# Fitting a minibinder to an AraC effector-binding domain

A tryptophan on one of the target's helices lies against the third helix of a 66-residue minibinder. The target is an AraC effector-binding domain-containing protein from Campylobacterales. All structures and outcomes here are computed, and none is confirmed by experiment.

Target sequence: MKVKYLEKFYVAGITIRTNNATELNEETAQIPELWQRYIDESIESKTFNKSNSFAMYGVYNKYEKDVNSDYDYTIGVEVTKPKNAITIEKDKYLVFSKKGEFPDVVIDTWYDVWDYFASENCEYERAYNFDFEKYENEDEVEIYISIL

Starting binder: SFIEWLKKKAEGNPELQKIVEKAEEKLKKYLKKGISYSFVTTIIVFGLLIILKKNPELYDEFLRRR

A model of the two together, with the target as the first chain:
């Protein structure tokens, strides 16, 4: 893992407000329908001002308090203009990355995140500003966790 | 349901059907471990899109199929 400072950037896509309890079980989960909309309505191909990056993003923001409360989740791609996009403000991140086969590599990387912030050796505290997954390479995921 | 939606996207294409079948196996595996339904479905779709980008015809078919 490593510390990164990012300038602000923009992600355009579709957003839902939800919580982990709602998303736990198939009967109540809303994010799977968000995916169906994203794909079936061709949201990516209809997105204007896409950056030259091929990265796909899953963004968590607007936490009511922390991971155990309500938050926004956005599926999208990076764009060059703020209009019709979420603005991921300039911030400091702890970045976790791992190479491996999908989908297993994503789960393994999130375990690294959870293990780190649960450890007694944890040097950083989560800020809950923006947290996101960046999917750019066929064998690698990066998870950005905003820190104080 | 998410799986019914995926299977419908793959109808008529044996290569897509095989990819979706493997995705279903992974979904069942991680749900048995108690991992959130939405988390597993999300990483499956991201993984599918990455795999399909290697084959532009399959990628276009998956995105446009009705």
């Amino acid at each position: 893992m490593k510390v990164k400072y990012l300038e602000k950037f923009y992600v355009a896509g579709i957003t839902i407000r939800t919580n982990n309890a709602t998303e736990l079980n198939e009967e109540t989960a809303q994010i799977p329908e968000l995916w169906q909309r994203y794909i079936d309505e061709s949201i990516e191909s209809k997105t204007f001002n896409k950056s030259n990056s091929f990265a796909m993003y899953g963004v968590y923001n607007k936490y009511e308090k922390d991971v155990n409360s309500d938050y926004d989740y956005t599926i999208g791609v990076e764009v060059t203009k703020p209009k019709n996009a979420i603005t991921i403000e300039k911030d400091k991140y702890l970045v976790f990355s791992k190479k491996g086969e999908f989908p297993d590599v994503v789960i393994d990387t999130w375990y690294d995140v959870w293990d780190y912030f649960a450890s007694e050796n944890c040097e950083y505290e989560r800020a809950y500003n923006f947290d996101f997954e960046k999917y750019e390479n066929e064998d690698e995921v990066e998870i950005y966790i905003s820190i104080l | 349901s998410f799986i019914e939606w995926l299977k419908k996207k793959a109808e008529g294409n044996p290569e897509l059907q095989k990819i979706v079948e493997k995705a279903e196996e992974k979904l069942k595996k991680y749900l048995k471990k108690g991992i959130s339904y939405s988390f597993v479905t999300t990483i499956i779709v991201f993984g599918l899109l990455i795999i399909l980008k290697k084959n532009p015809e399959l990628y276009d078919e998956f995105l446009r199929r009705r």

Each mutant is made from and compared with the current lead, initially the starting binder. All changes are in the binder.

## The rim and helix 3

Binder F2 touches target P32, K26 forms a salt bridge with target D104, and Y30 hydrogen-bonds to that aspartate. Are F2H, K26Q and Y30W together likely to make the binder stickier?

Prediction: No, likely less sticky. H2 gains a hydrogen bond to target E33 and W30 keeps the bond to D104, but the salt bridge disappears, as does binder W5's bond to target D40. No single change can be blamed.

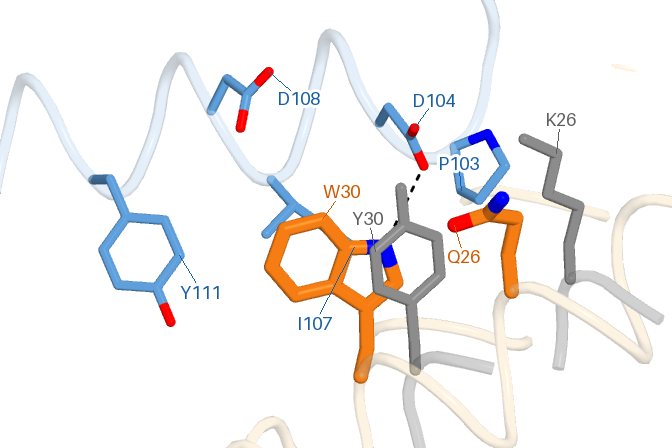
Y30W and K26Q, with old side chains gray, new ones orange, and target residues including P103, D104 and Y111 blue. Throughout, dashed lines are the polar contacts of just the one model drawn; a bond that most other predictions lack is treated as absent in the text.

Binder S36 bonds to target E23's backbone, F39 touches target I107 and W110, and F46 meets target W35, M56 and Y135. Could S36K, F39W and F46D give a tighter hold?

Prediction: No, a far looser hold. K36 and W39 find additional partners, but D46 loses target M56 and approaches target E133. Placing like charges together in greasy surroundings may contribute.

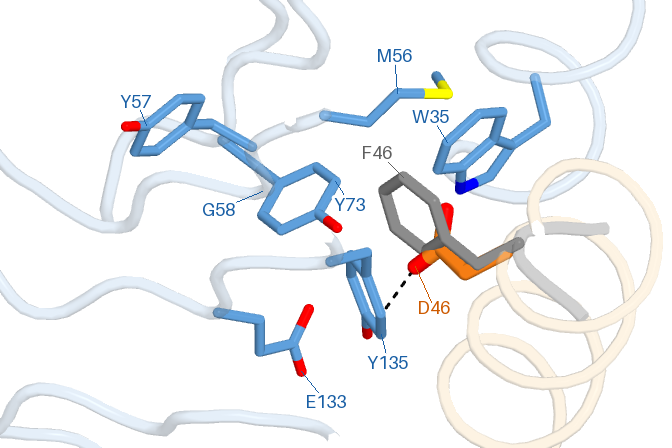
F46D among target W35, M56, E133 and Y135.

Binder Y37 lies against target N25, E26, A29 and P32. Could you tell me whether Y37W tends to improve or spoil predicted binding?

Prediction: It tends to spoil it. Tryptophan keeps those contacts, but binder S36 loses its bond to target E23's backbone. The larger ring may nudge the start of helix 3 aside.

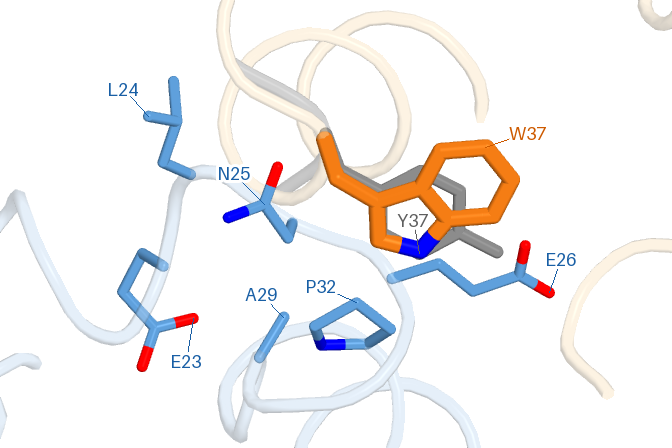
Y37W beside target N25, E26, A29 and P32.

Binder I50, in helix 3, touches target M56, F102, Y135 and E138. What's the binding verdict on I50M?

Prediction: Indifferent, with no real change. Methionine trades target F102 for E136 and N137, apparently an even exchange.

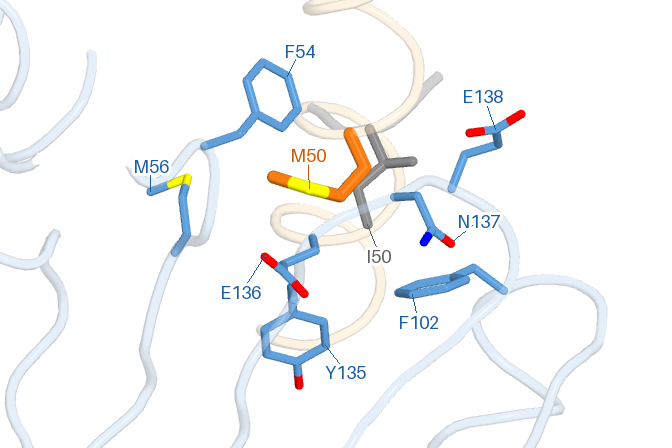
I50M near target M56, F102 and Y135 through E138.

## Around target I39

Binder L63, in helix 4, rests on target I39. Is L63H likely to make the binder stickier?

Prediction: No, likely unchanged. Histidine keeps the contact, suggesting that this spot tolerates a more polar side chain.

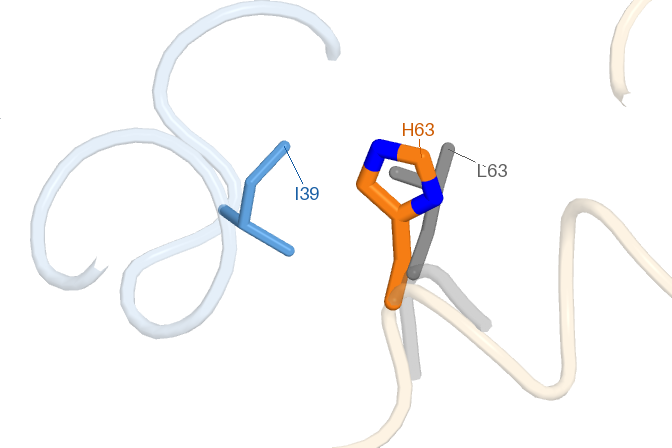
L63H beside target I39.

Binder L49, in helix 3, nestles against target W35, I39 and M56. Could L49E tighten the hold?

Prediction: No, a looser hold. Glutamate loses target W35 and sits near target E44, so reduced nonpolar contact and charge repulsion probably both count against it.

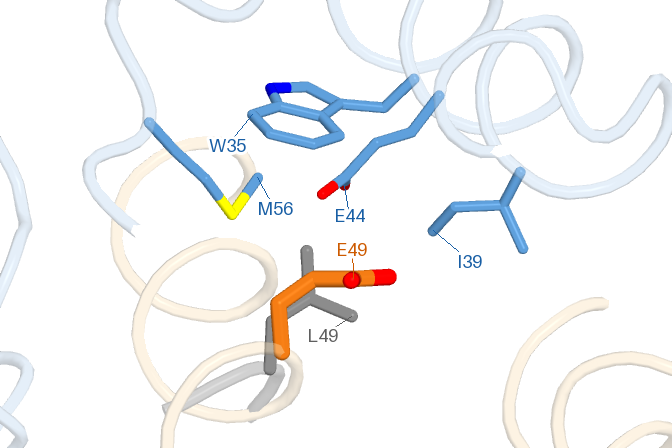
L49E among target W35, I39, E44 and M56.

## Beside target P103

Binder I44, in helix 3, only grazes target P103. Does I44A tend to improve or spoil predicted binding?

Prediction: It tends to spoil it badly. Alanine also grazes the proline, so the contacts do not explain the drop. Isoleucine may support the binder's own fold.

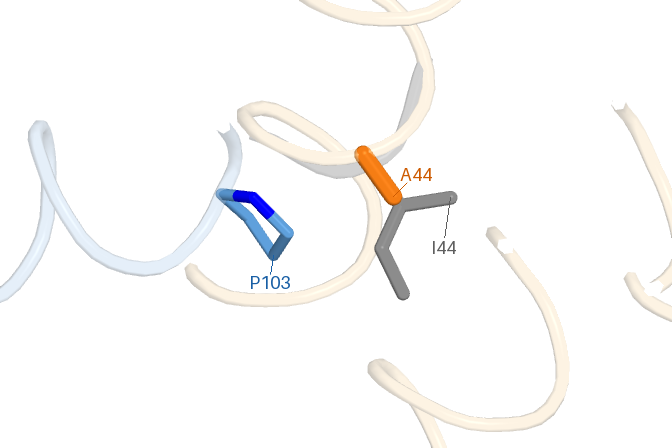
I44A near target P103.

Binder K26, in helix 2, touches target P103 and pairs with target D104. What's the binding verdict on K26F?

Prediction: Indifferent, with binding much the same. The ring lies against target P103, D104 and I107, perhaps making up for the lost salt bridge.

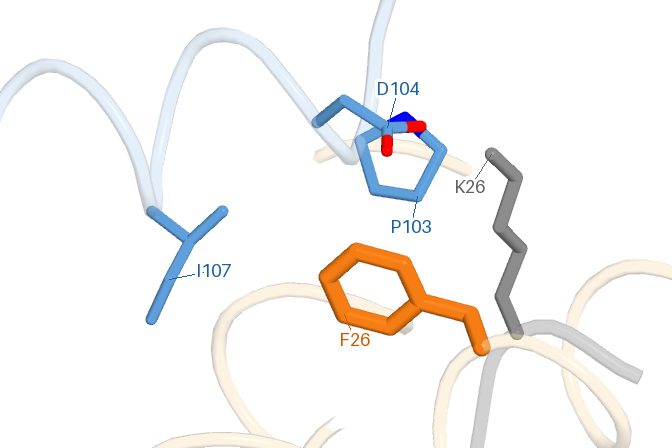
K26F beside target P103, D104 and I107.

Binder G47, in helix 3, scarcely reaches target F102. Is G47S likely to make the binder stickier?

Prediction: Yes, likely stickier, and this mutant becomes the current lead. Serine contacts target F102 and P103, plausibly filling a gap while steadying the helix more than glycine does. Elsewhere, binder Y59 gains a hydrogen bond to target E44.

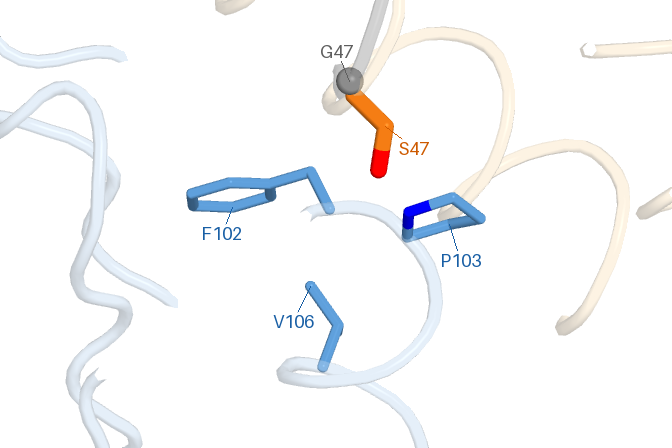
G47S beside target F102, P103 and V106.

## Helix 1 and the target's aromatic residues

Binder F2 touches target P32, K9 pairs with target D40, and S47 meets target F102 and P103. Could F2I, K9R and S47A give a tighter hold?

Prediction: No, a looser hold. I2 and R9 keep their partners, while A47 loses target P103 and binder I50 loses target F102. That fits a useful role for serine, though the other changes may share responsibility.

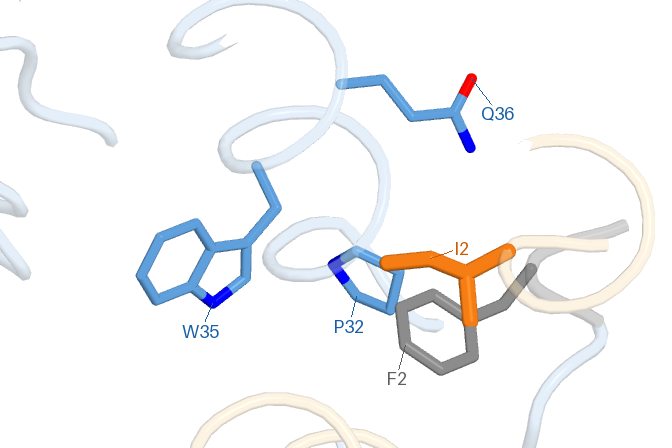
F2I near target P32, W35 and Q36.

Binder F39 touches target I107, W110 and W114, T42 hydrogen-bonds to target W35, and F46 spans target W35, M56 through G58, and Y135. Would you tell me whether F39Y, T42F and F46V together tend to improve or spoil predicted binding?

Prediction: They tend to spoil it severely. Y39 bonds to target W110, but F42 gives up the bond to target W35 while reaching Y73, E133 and Y135. V46 keeps only target W35 and Y135. Crowding at position 42 and a gap at 46 are possible causes.

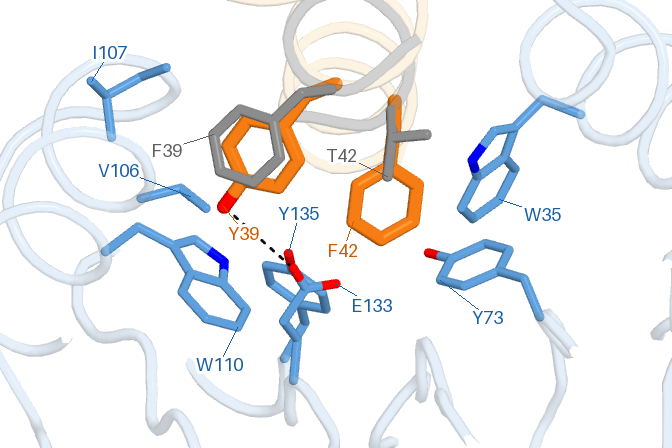
F39Y and T42F among target W35, Y73, W110, E133 and Y135.

With serine at position 47, binder I50 still touches target M56, F102, Y135 and E138. What's the binding verdict on I50M in this setting?

Prediction: Indifferent again. Methionine retains target F102 this time and loses E138, suggesting that either nonpolar side chain serves.

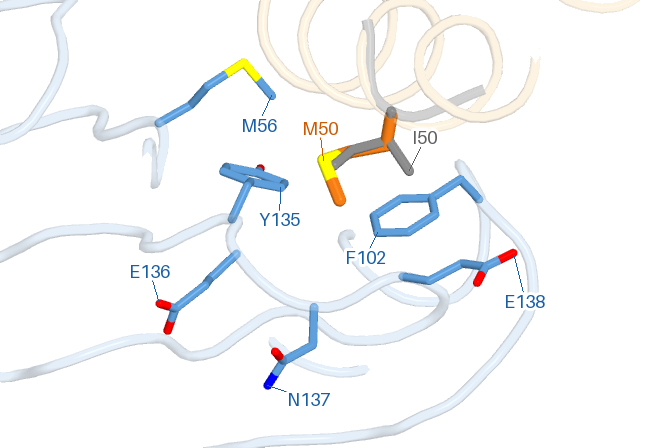
I50M near target M56, F102, Y135 and E138.

Binder K9 pairs with target D40, F39 meets target I107, W110 and W114, and T42 bonds to target W35. Are K9R, F39L and T42S likely to make the binder stickier?

Prediction: Yes, likely stickier, and all three join G47S in the current lead. R9 keeps the salt bridge and adds target I39, L39 retains both tryptophans, and binder S42 preserves the hydrogen bond. Smaller side chains may seat helix 3 more comfortably, but the gain belongs to the set.

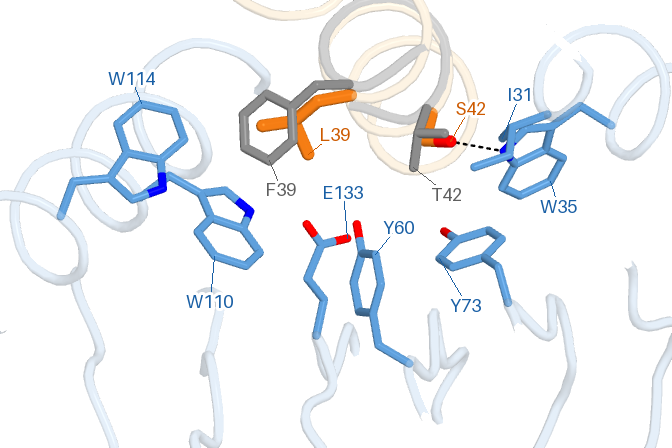
F39L and T42S among target I31, W35, W110 and W114.

## The charged edges

Binder R65, in the tail, hydrogen-bonds to target S42 and lies near the similarly charged target K46. Could R65T tighten the hold?

Prediction: No, the hold stays similar. Threonine hardly reaches target S42. Losing the bond and relieving the repulsion may cancel out.

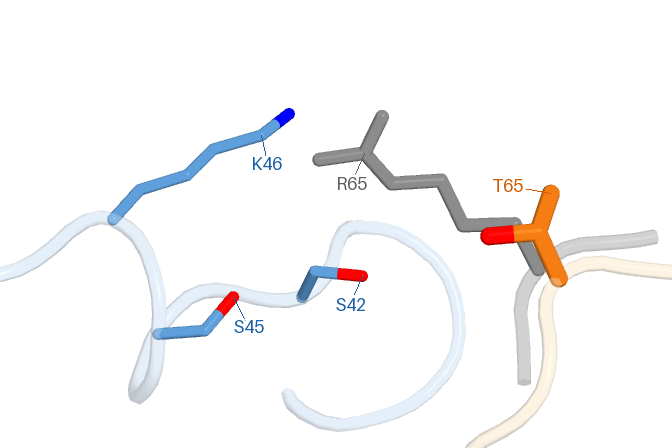
R65T near target S42, S45 and K46.

Binder K26 rests on target P103 and D104, forming a salt bridge with the latter. Does K26E tend to improve or spoil predicted binding?

Prediction: It seems to do neither. Glutamate brings a like charge near target D104, but binder K29 takes over the salt bridge, which probably compensates.

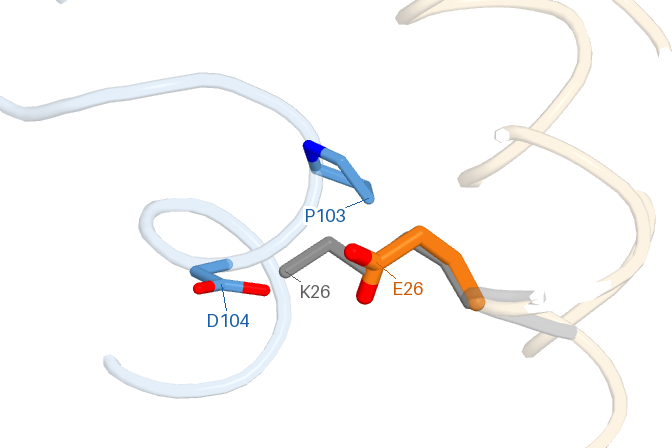
K26E beside target P103 and D104.

## The binder's aromatic contacts

Binder F46 lies against target W35, M56, Y57, G58 and Y135. What's the binding verdict on F46H?

Prediction: Indifferent, with no real change. Histidine keeps target W35, M56 and Y135, whereas aspartate and valine both lose M56. A flat ring with enough reach may be what matters.

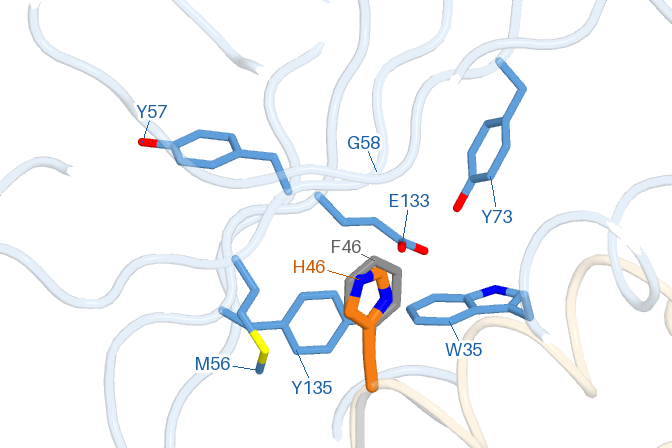
F46H among target W35, M56, Y57, G58 and Y135.

Binder F2 touches target P32, Y37 lines target N25, E26 and P32 with a backbone bond to target L24, and L39 meets target W110 and W114. Are F2Y, Y37K and L39F likely to make the binder stickier?

Prediction: No, likely far less sticky. The binder shifts on the target. Y2 leaves target P32, and K37 keeps only target E26, losing the backbone bond. F39 regains target I107 and salt bridges form elsewhere, but these apparently cannot offset a loosened start to helix 3. Individual effects remain unresolved.

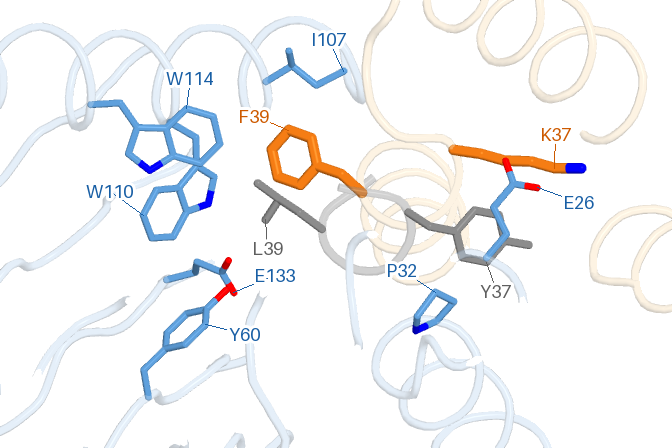
Y37K and L39F near target E26, P32, I107, W110 and W114.

## The whole interface

The best design carries K9R, F39L, T42S and G47S, and is predicted to bind far better than the starting binder.

Final binder: SFIEWLKKRAEGNPELQKIVEKAEEKLKKYLKKGISYSLVTSIIVFSLLIILKKNPELYDEFLRRR

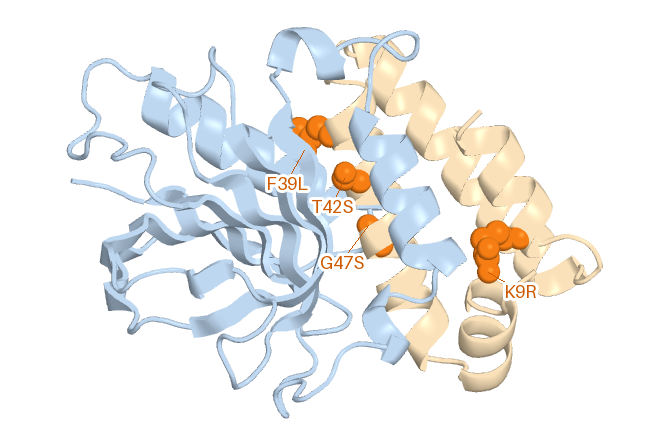
The final complex, with the target pale blue, the binder pale orange and side chains that differ from the start as orange spheres.

What does this target want from a binder?

The predictions favor an interface carried by helix 3, with a ring at binder position 46 and nonpolar side chains at 49 and 50 covering target W35, M56 and Y135. They favor serine over glycine at 47, beside target F102 and P103. Leucine at 39 and a small hydrogen-bonding serine at 42 do well in combination with arginine at 9. Binder Y37, along the target's loop, is worth keeping, as is I44 despite its modest contact with the target.

Binder positions 26, 63 and 65 appear tolerant. The predictions argue against glutamate at 49, alanine at 44 and tryptophan at 37. With less certainty, because these occur only alongside other changes, they also discourage aspartate or valine at 46, a bulky ring at 42 and lysine at 37.